# An antibody Fv against the helical face of O-spanin

A glutamate stands out on the helical face of O-spanin, ringed in the starting model by tyrosines from both chains of an antibody Fv. O-spanin comes from tailed bacteriophages (Caudoviricetes), where spanins help release new phage from the host. All structures and outcomes here were computed rather than measured, and real binding may differ.

Target sequence: MVLPPEEHKQPPLPVLPKPQPVRTETVKWQVVQVNGESLFAVTAQGYEALARNLAETIRWAKEASWQLDFYRETRQSAETQGDKK

Starting Fv: VH: EVQLVESGGGLVQPGGSLRLSCAASGFTFSNYYMHWVRQAPGKGLEWVGAIFPFSGYTNYADSVKGRFTISADTSKNTAYLQMNSLRAEDTAVYYCARGGFLPLFDGFDYWGQGTLVTVSS VL: DIQMTQSPSSLSASVGDRVTITCRASQVISLLLAWYQQKPGKAPKLLIYAADFLQSGVPSRFSGSGSGTDFTLTISSLQPEDFATYYCQQHYGYPYTFGQGTKVEIK

Predicted structure:
């Protein structure tokens, strides 16, 4: 033994995989006139595509928030343990 | 109050036809997807198809394409399921159900009581 | 078509137990999954939509979780009125499909 092993009080934080990317479907918009008012409209298929785009956006946000909670909780535990005398 | 009431079920011979009705009240009928879901005796749920009443846009399960037609009459707040070329495996309780406010995102929040269709010789 | 596989097919549990039912999609469905409860002779009742949103009027002991392909319905403390069959359903793409159902029996 030439040198004592380094003391490692805490393991490195794990690297969580990135949430799967959001891939949106293209939504075609139309301008229609109803009683002199211009409206931006979609077909039923477009409306369903918007719903899938919304679901994907919410999924990504939830997964990212979960990972942030994990890192914040893990870091908080490490700081608390390191501050104790 | 949202209500859905199915009617038109009964006994029919194989190869026959039957039309089911789903009378809706308590909401703006034309703005909600309407769905048909069936359940064979002692079995699970099977989605049959859907309509968006405002546009008449429809979709169907593969098991019924070409044989079943979903339609709606917005003046009567009623959806219909026309069943042709009926088979024994079409025997089931048929429910109509309302899709939620957001298409696809919301579940089926209101269901009718169901109407029984029996396909037998 | 998107196949939905539930497990278990049935279970028995005591009042107060935590019950977990799983649902797996054959492909990614984002969070577009609903859970229904059905009692004998009755129409299904919506419990959870969009994976984890609790439907109005549903007791808070019911919760949903998951995204992508793997989803879970949890009943935190089983009650006698929870004797029923539970179905998951994807509404990501046509045709919509249900799981085979999970029958929950109370000992």
């Amino acid at each position: 033994m030439v040198l004592p092993p380094e003391e490692h009080k805490q393991p490195p934080l794990p690297v969580l995989p990135k949430p799967q990317p959001v891939r949106t479907e293209t939504v075609k918009w139309q301008v229609v006139q109803v009683n002199g008012e211009s409206l931006f409209a979609v077909t039923a298929q477009g409306y369903e595509a918007l719903a899938r785009n919304l679901a994907e956006t919410i999924r990504w946000a939830k997964e990212a928030s979960w990972q942030l909670d994990f890192y914040r909780e893990t870091r908080q535990s490490a700081e608390t343990q390191g501050d104790k005398k | 109050e949202v209500q859905l009431v199915e009617s038109g079920g009964g006994l029919v011979q194989p190869g026959g036809s039957l039309r089911l009705s789903c009378a809706a009240s308590g909401f703006t009928f034309s703005n909600y997807y309407m769905h048909w879901v069936r359940q064979a005796p002692g079995k699970g749920l099977e989605w049959v198809g859907a309509i968006f009443p405002f546009s008449g846009y429809t979709n169907y399960a593969d098991s019924v394409k070409g044989r079943f037609t979903i339609s709606a009459d917005t003046s009567k707040n009623t959806a219909y399921l026309q069943m042709n070329s009926l088979r024994a495996e079409d025997t089931a309780v048929y429910y109509c159900a309302r899709g939620g406010f957001l298409p696809l995102f919301d579940g089926f929040d209101y269901w009718g009581q169901g109407t029984l269709v029996t396909v037998s010789s | 078509d998107i196949q939905m596989t539930q497990s278990p097919s049935s279970l028995s549990a005591s009042v107060g137990d935590r019950v977990t039912i799983t649902c797996r999609a054959s492909q990614v469905i984002s969070l577009l999954l609903a859970w229904y409860q059905q009692k004998p002779g009755k129409a299904p009742k919506l419990l959870i939509y969009a994976a984890d949103f609790l439907q109005s009027g549903v007791p808070s002991r019911f919760s949903g979780s998951g995204s992508g392909t793997d989803f879970t319905l949890t009943i935190s403390s089983l009650q006698p009125e929870d004797f029923a069959t539970y179905y998951c359903q994807q509404h990501y793409g046509y045709p919509y499909t249900f799981g085979q159902g999970t029958k929950v029996e109370i000992k």

Numbering runs sequentially along each chain. Binder residues carry VH or VL, and residues without a prefix belong to the target. Each mutant was built from and compared with the parent, the best design up to that point.

The glutamate, Glu48, took hydrogen bonds from VH Tyr33, VH Tyr57 and VL Tyr94. CDR-H3 lay along Tyr47, Glu48, Ala55 and Ile58, while CDR-L1 covered the stretch from Arg52 to Arg59. Further along, VL Asp52 formed a salt bridge with Lys62.

## CDR-L1 and CDR-H3 against the helix

The VL L31I mutant was predicted to be a stronger binder than the starting Fv, and it became the parent. Both leucine and isoleucine rested against Ala55, Ile58 and Arg59, so the contacts alone did not explain the gain. Isoleucine branches closer to the backbone and may have fitted this largely nonpolar patch more snugly.

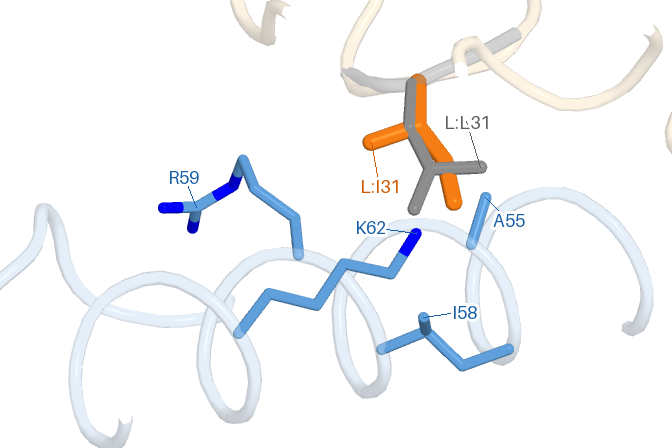
VL L31I beside Ala55, Ile58, Arg59 and Lys62, with the old side chain in gray, the new one in orange and target residues in blue. Dashes in these pictures mark polar contacts in a single prediction; some don't hold up in repeat predictions, and the text doesn't count them.

Consider VH L104W, which greatly worsened predicted binding. VH Leu104, in CDR-H3, had lain against Glu48 and Arg52, but with tryptophan there the Fv could not be placed reliably on the target. The broad, rigid indole was probably too large for the space.

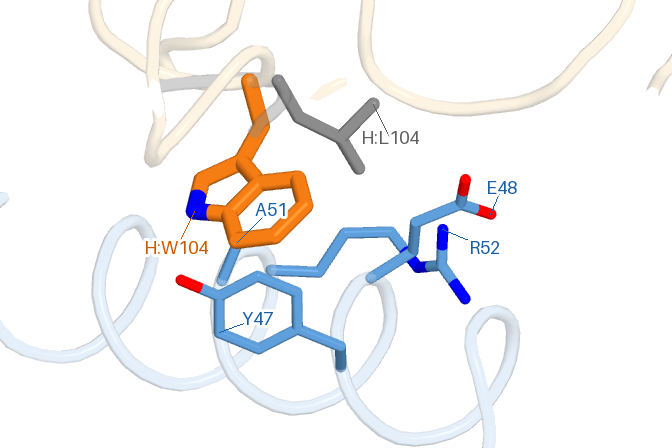
VH L104W with Tyr47, Glu48, Ala51 and Arg52.

When it came to VH F105G with VL I31F, modelled binding got far worse, and no trustworthy complex emerged. Both parent residues had touched Ala55 and Ile58. Glycine stripped a ring from that patch and probably loosened CDR-H3, while phenylalanine added bulk where isoleucine had fitted. Either could have been responsible.

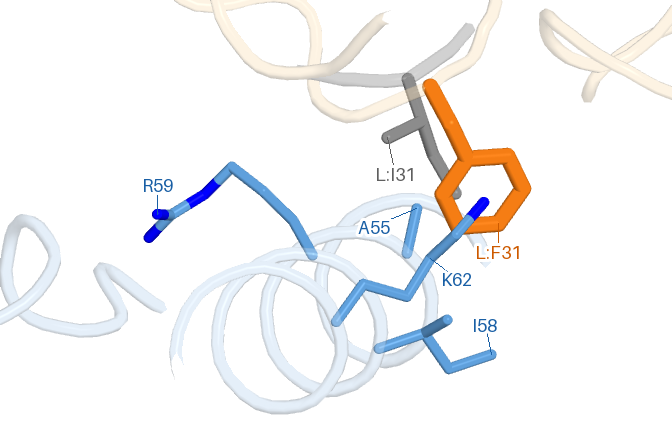
VL I31F with Ala55, Ile58, Arg59 and Lys62.

According to the prediction, VH L104M made the Fv better at holding the target, and it was carried forward. Methionine kept the contact with Glu48 and gave up the one with Arg52, while neighbouring VH Pro103 now reached Glu48 too. A slim, flexible chain may have let the loop settle where tryptophan could not.

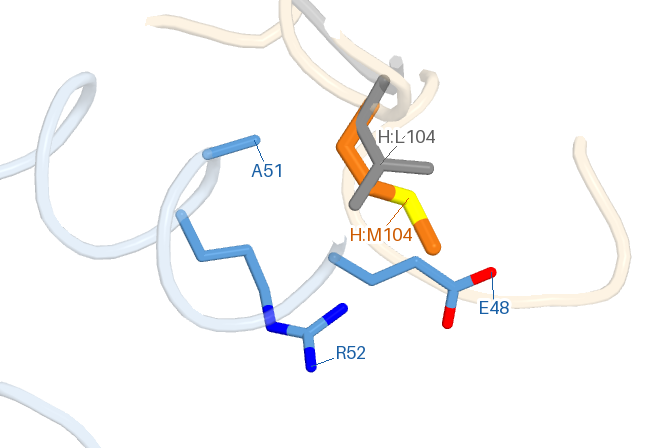
VH L104M with Glu48, Ala51 and Arg52.

## Tyr47 and the surface around Ala55

The mutant combining VH L102K and VL V28S was a better predicted binder than the parent and replaced it. VH Leu102 had leaned on Tyr47, whereas the lysine made a backbone hydrogen bond to it. VH Met104 shifted from Glu48 to Leu54, VH Pro103 left Glu48, and VL Ser30 gained a hydrogen bond to the Glu56 backbone. VL position 28 had no lasting target contact before or after. The interface seemed to have resettled, but neither mutation could be credited alone.

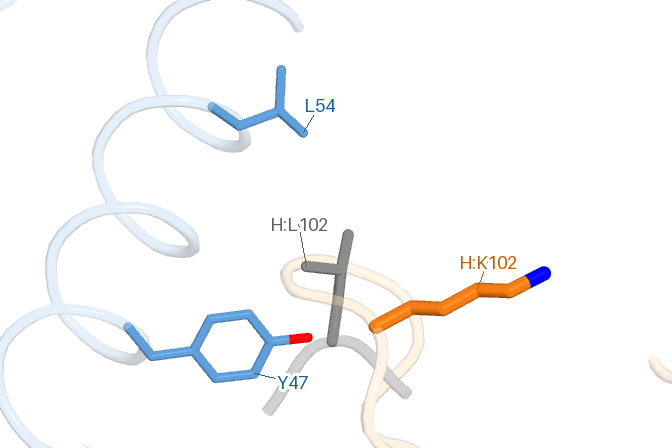
VH L102K with Tyr47 and Leu54.

VL S30Y with VL L32W was likely, relative to the parent, to be highly detrimental to binding. The model found no dependable arrangement for the complex. VL Ser30 had hydrogen-bonded to the Glu56 side chain and to the backbone of Ala55 and Glu56, and VL Leu32 had sat against Arg52 and Ala55. A serine bonded to the backbone lies very close to the helix, so large rings in this loop plausibly pushed it away.

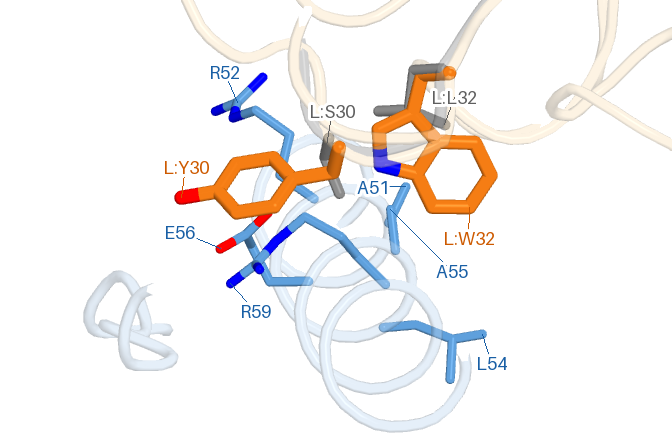
VL S30Y and L32W, laid onto the parent's pose, with Arg52, Ala55, Glu56 and Arg59.

The VH P103F and VL I31Y double mutant was computed to be a much weaker binder than the parent, with no reliable placement on the target. VH Pro103 had rested on Tyr47, and VL Ile31 on Ala55, Ile58 and Arg59. As before, a ring at VL position 31 accompanied a large loss, which suggested crowding, although it again came with a second mutation.

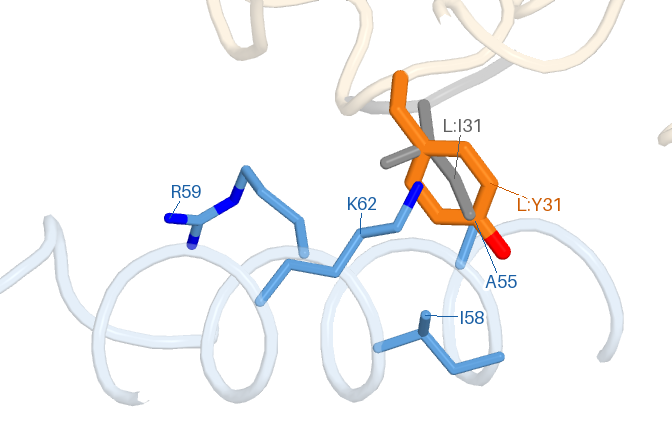
VL I31Y with Ala55, Ile58, Arg59 and Lys62.

## The CDR-L2, CDR-H3 and CDR-L3 loops

Consider VL A50G, which left predicted binding about the same and was not kept. Alanine and glycine alike only grazed Lys62, so this CDR-L2 methyl group apparently contributed little.

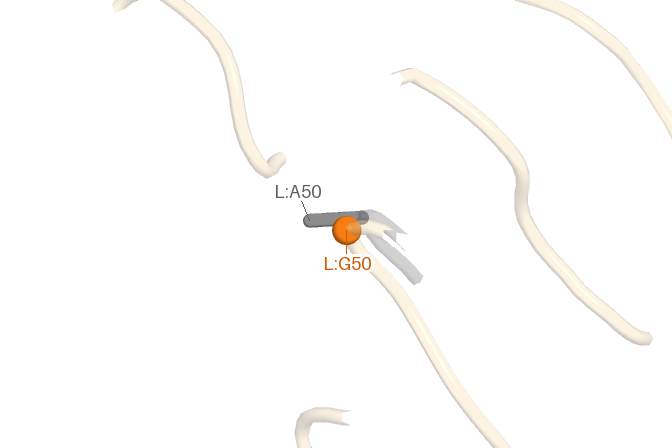
VL A50G, with no target residue near enough to be drawn.

With VH P103W, modelled binding stayed roughly where it was, and the parent stood. Despite its size, tryptophan only brushed Tyr47, against which proline had sat firmly. The position evidently tolerated a large ring, which pointed further suspicion at VL I31Y in the earlier pair.

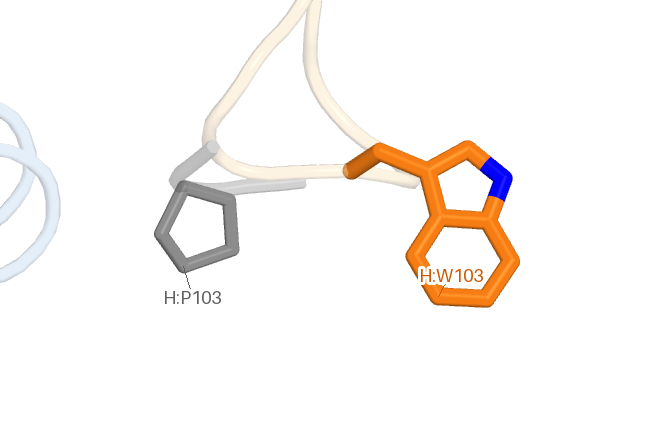
VH P103W, with the parent laid onto the new pose and no target residue near enough to be drawn.

According to the prediction, VH D109S with VL Y92W improved the hold on the target, and both were retained. In CDR-L3, VL Tyr92 had touched Arg52, and tryptophan spread across both Arg52 and Glu56. An indole offers a wide face to an arginine's flat charged group and a glutamate's carbon chain. VH Met104 also moved back from Leu54 to Glu48. VH position 109 had no lasting contact in either form, so tryptophan was the more visible explanation, though it was never tested alone.

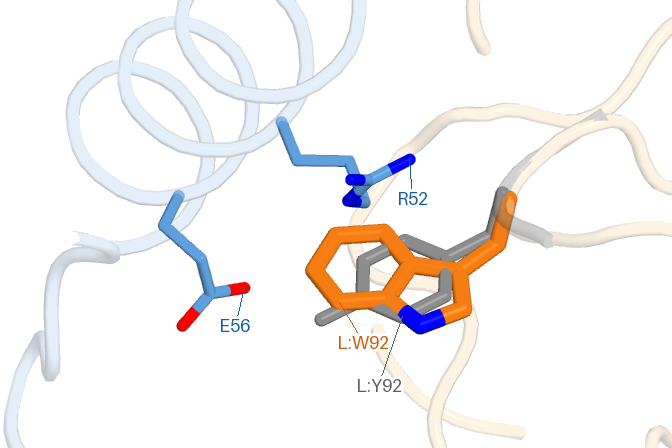
VL Y92W with Arg52 and Glu56.

## The tyrosines around Glu48

The mutant carrying VH Y33R and VH Y57V was a far worse predicted binder than the parent, and its position on the target was uncertain. Both tyrosines had hydrogen-bonded to Glu48 and pressed against it, and VH Tyr57 had also covered Ala44 and Gln45. Valine is short and has no hydroxyl. Arginine offered a complementary charge, but that apparently could not make up for the loss of both rings.

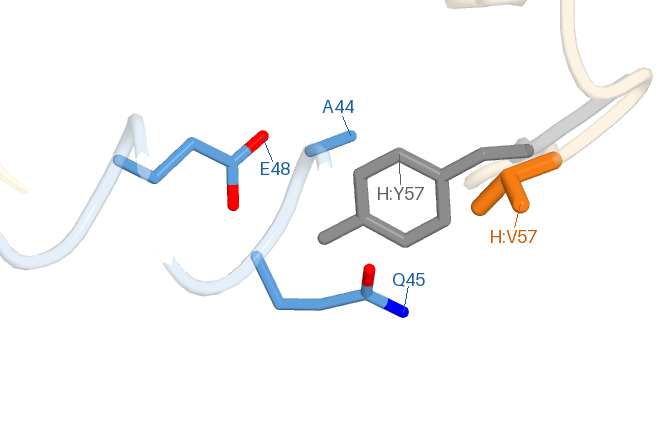
VH Y57V, laid onto the parent's pose, with Ala44, Gln45 and Glu48.

VH Y57R with VH F105L was expected to be strongly detrimental to binding. The arginine did form a salt bridge with Glu48 and still touched Gln45, but it lost Ala44. VH Phe105 had by then spanned Ala51, Leu54, Ala55 and Ile58, whereas leucine reached only the alanines. VL Tyr94 also stopped pressing against Glu48. The blame could not be divided, but the new salt bridge seemed a poor exchange for so much close contact.

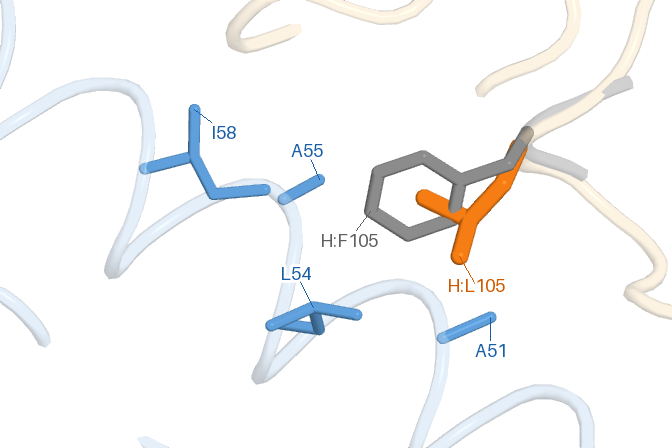
VH F105L with Ala51, Leu54, Ala55 and Ile58.

## The flanks near Tyr47 and Lys62

The VH F101W mutant was no different from the parent in predicted binding and was set aside. Either ring merely skimmed Tyr47, so the extra surface of tryptophan seemed to find nothing to cover.

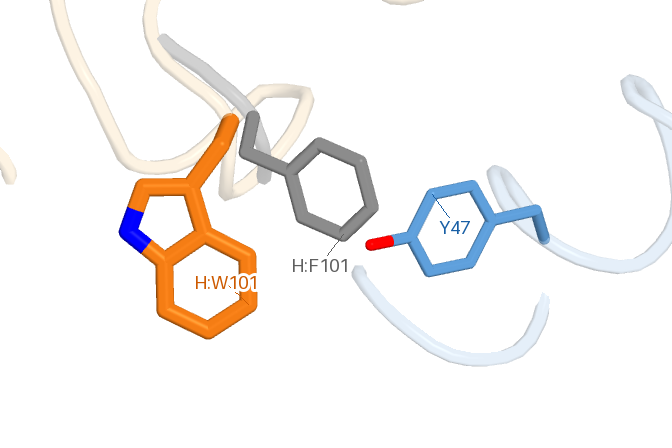
VH F101W with Tyr47.

Consider VL L32H with VL A50L, which sharply worsened predicted binding and left no credible model of the complex. VL Leu32 had been resting on Ala55, a nonpolar partner poorly suited to histidine. VL Ala50 had only grazed Lys62, and a position that tolerated glycine might still have lacked room for leucine. The two effects were not separated.

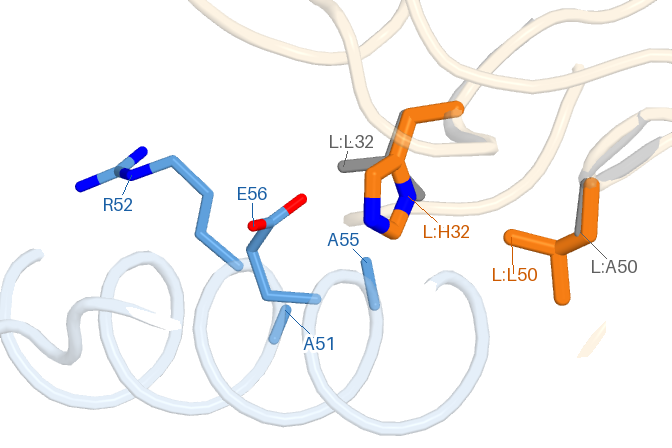
VL L32H and A50L, laid onto the parent's pose, with Ala51, Arg52, Ala55 and Glu56.

When it came to VH F101N with VH P103I, computed binding stayed about level, and neither was adopted. Asparagine lost the faint contact with Tyr47. Isoleucine kept proline's contact with Tyr47 and added Leu50 and Ala51, and VH Tyr33 also reached Tyr47. However, VH Met104 lost Ala51, and VH Phe105 lost Ala55 and Ile58. Gains in one part of the loop appeared to be cancelled in another.

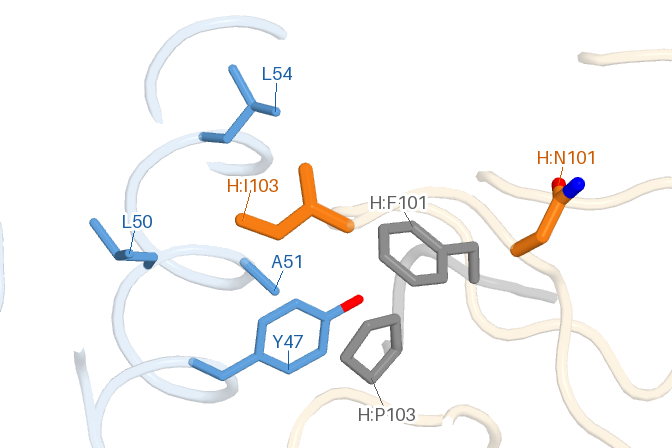
VH F101N and P103I, with the parent laid onto the new pose, beside Tyr47, Leu50, Ala51 and Leu54.

According to the prediction, VH F101W with VL F53D made the Fv better at holding the target, and both were kept. The old phenylalanines had skimmed Tyr47 and Lys62 respectively, and neither replacement made a lasting contact. VH Pro103 gained a backbone hydrogen bond to Tyr47, while VH Tyr33 eased away from Glu48, keeping its hydrogen bond, and VH Phe105 lost Ile58. Because VH F101W alone had been neutral on this same parent, the gain pointed to VL F53D, alone or in combination. Its negative charge may have attracted Lys62 from a distance, though no direct contact showed this.

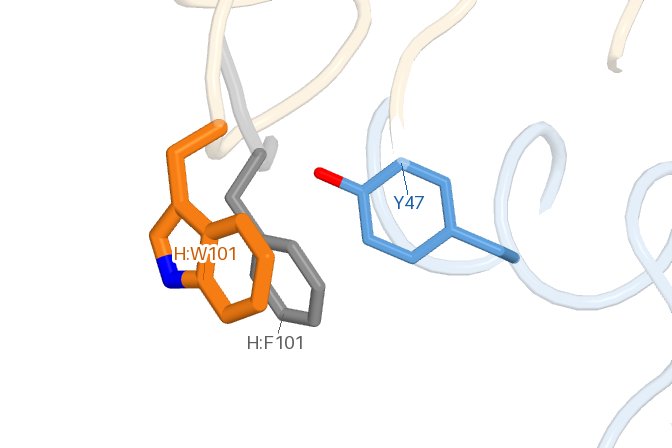
VH F101W, from the double mutant, with Tyr47.

## The interface as a whole

That mutant was the best design overall, with a confidently modelled interface and far better predicted binding than the starting Fv. It carried VH F101W, L102K, L104M and D109S, and VL V28S, L31I, F53D and Y92W.

Final Fv: VH: EVQLVESGGGLVQPGGSLRLSCAASGFTFSNYYMHWVRQAPGKGLEWVGAIFPFSGYTNYADSVKGRFTISADTSKNTAYLQMNSLRAEDTAVYYCARGGWKPMFDGFSYWGQGTLVTVSS VL: DIQMTQSPSSLSASVGDRVTITCRASQSISILLAWYQQKPGKAPKLLIYAADDLQSGVPSRFSGSGSGTDFTLTISSLQPEDFATYYCQQHWGYPYTFGQGTKVEIK

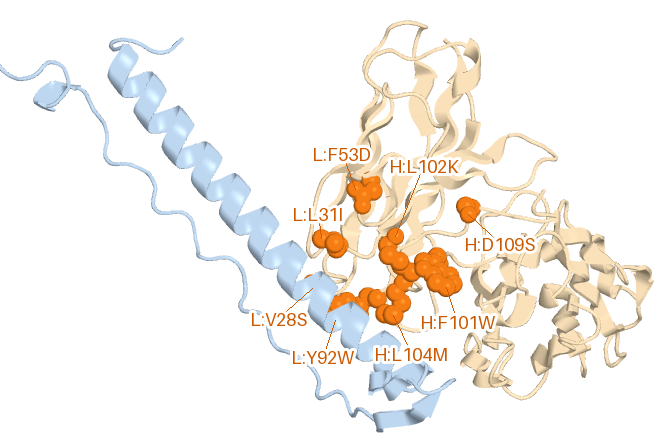
The final complex, with the target in pale blue, the Fv in pale orange and side chains that differ from the start as orange spheres.

Around Glu48, the predictions favored keeping the hydrogen-bonding tyrosines at VH 33, VH 57 and VL 94. On the nonpolar stripe from Ala51 to Ile58, they favored closely fitting side chains: flexible methionine at VH 104, phenylalanine at VH 105, isoleucine at VL 31 and leucine at VL 32. The best models also held a small serine at VL 30 against Ala55 and Glu56, and a broad tryptophan at VL 92 over Arg52 and Glu56. VL Asp52 paired with Lys62, framework VL Ser67 met Glu63 and Trp66, and aspartate appeared to suit VL 53. VH 101 and VH 103 were comparatively permissive.

The clearest thing to avoid was tryptophan at VH 104. With less certainty, because these mutations came in pairs, the predictions also disfavored aromatic rings at VL 30 to 32, a larger residue at VL 50, a smaller one at VH 105, and giving up the VH tyrosines at Glu48, even for a salt bridge.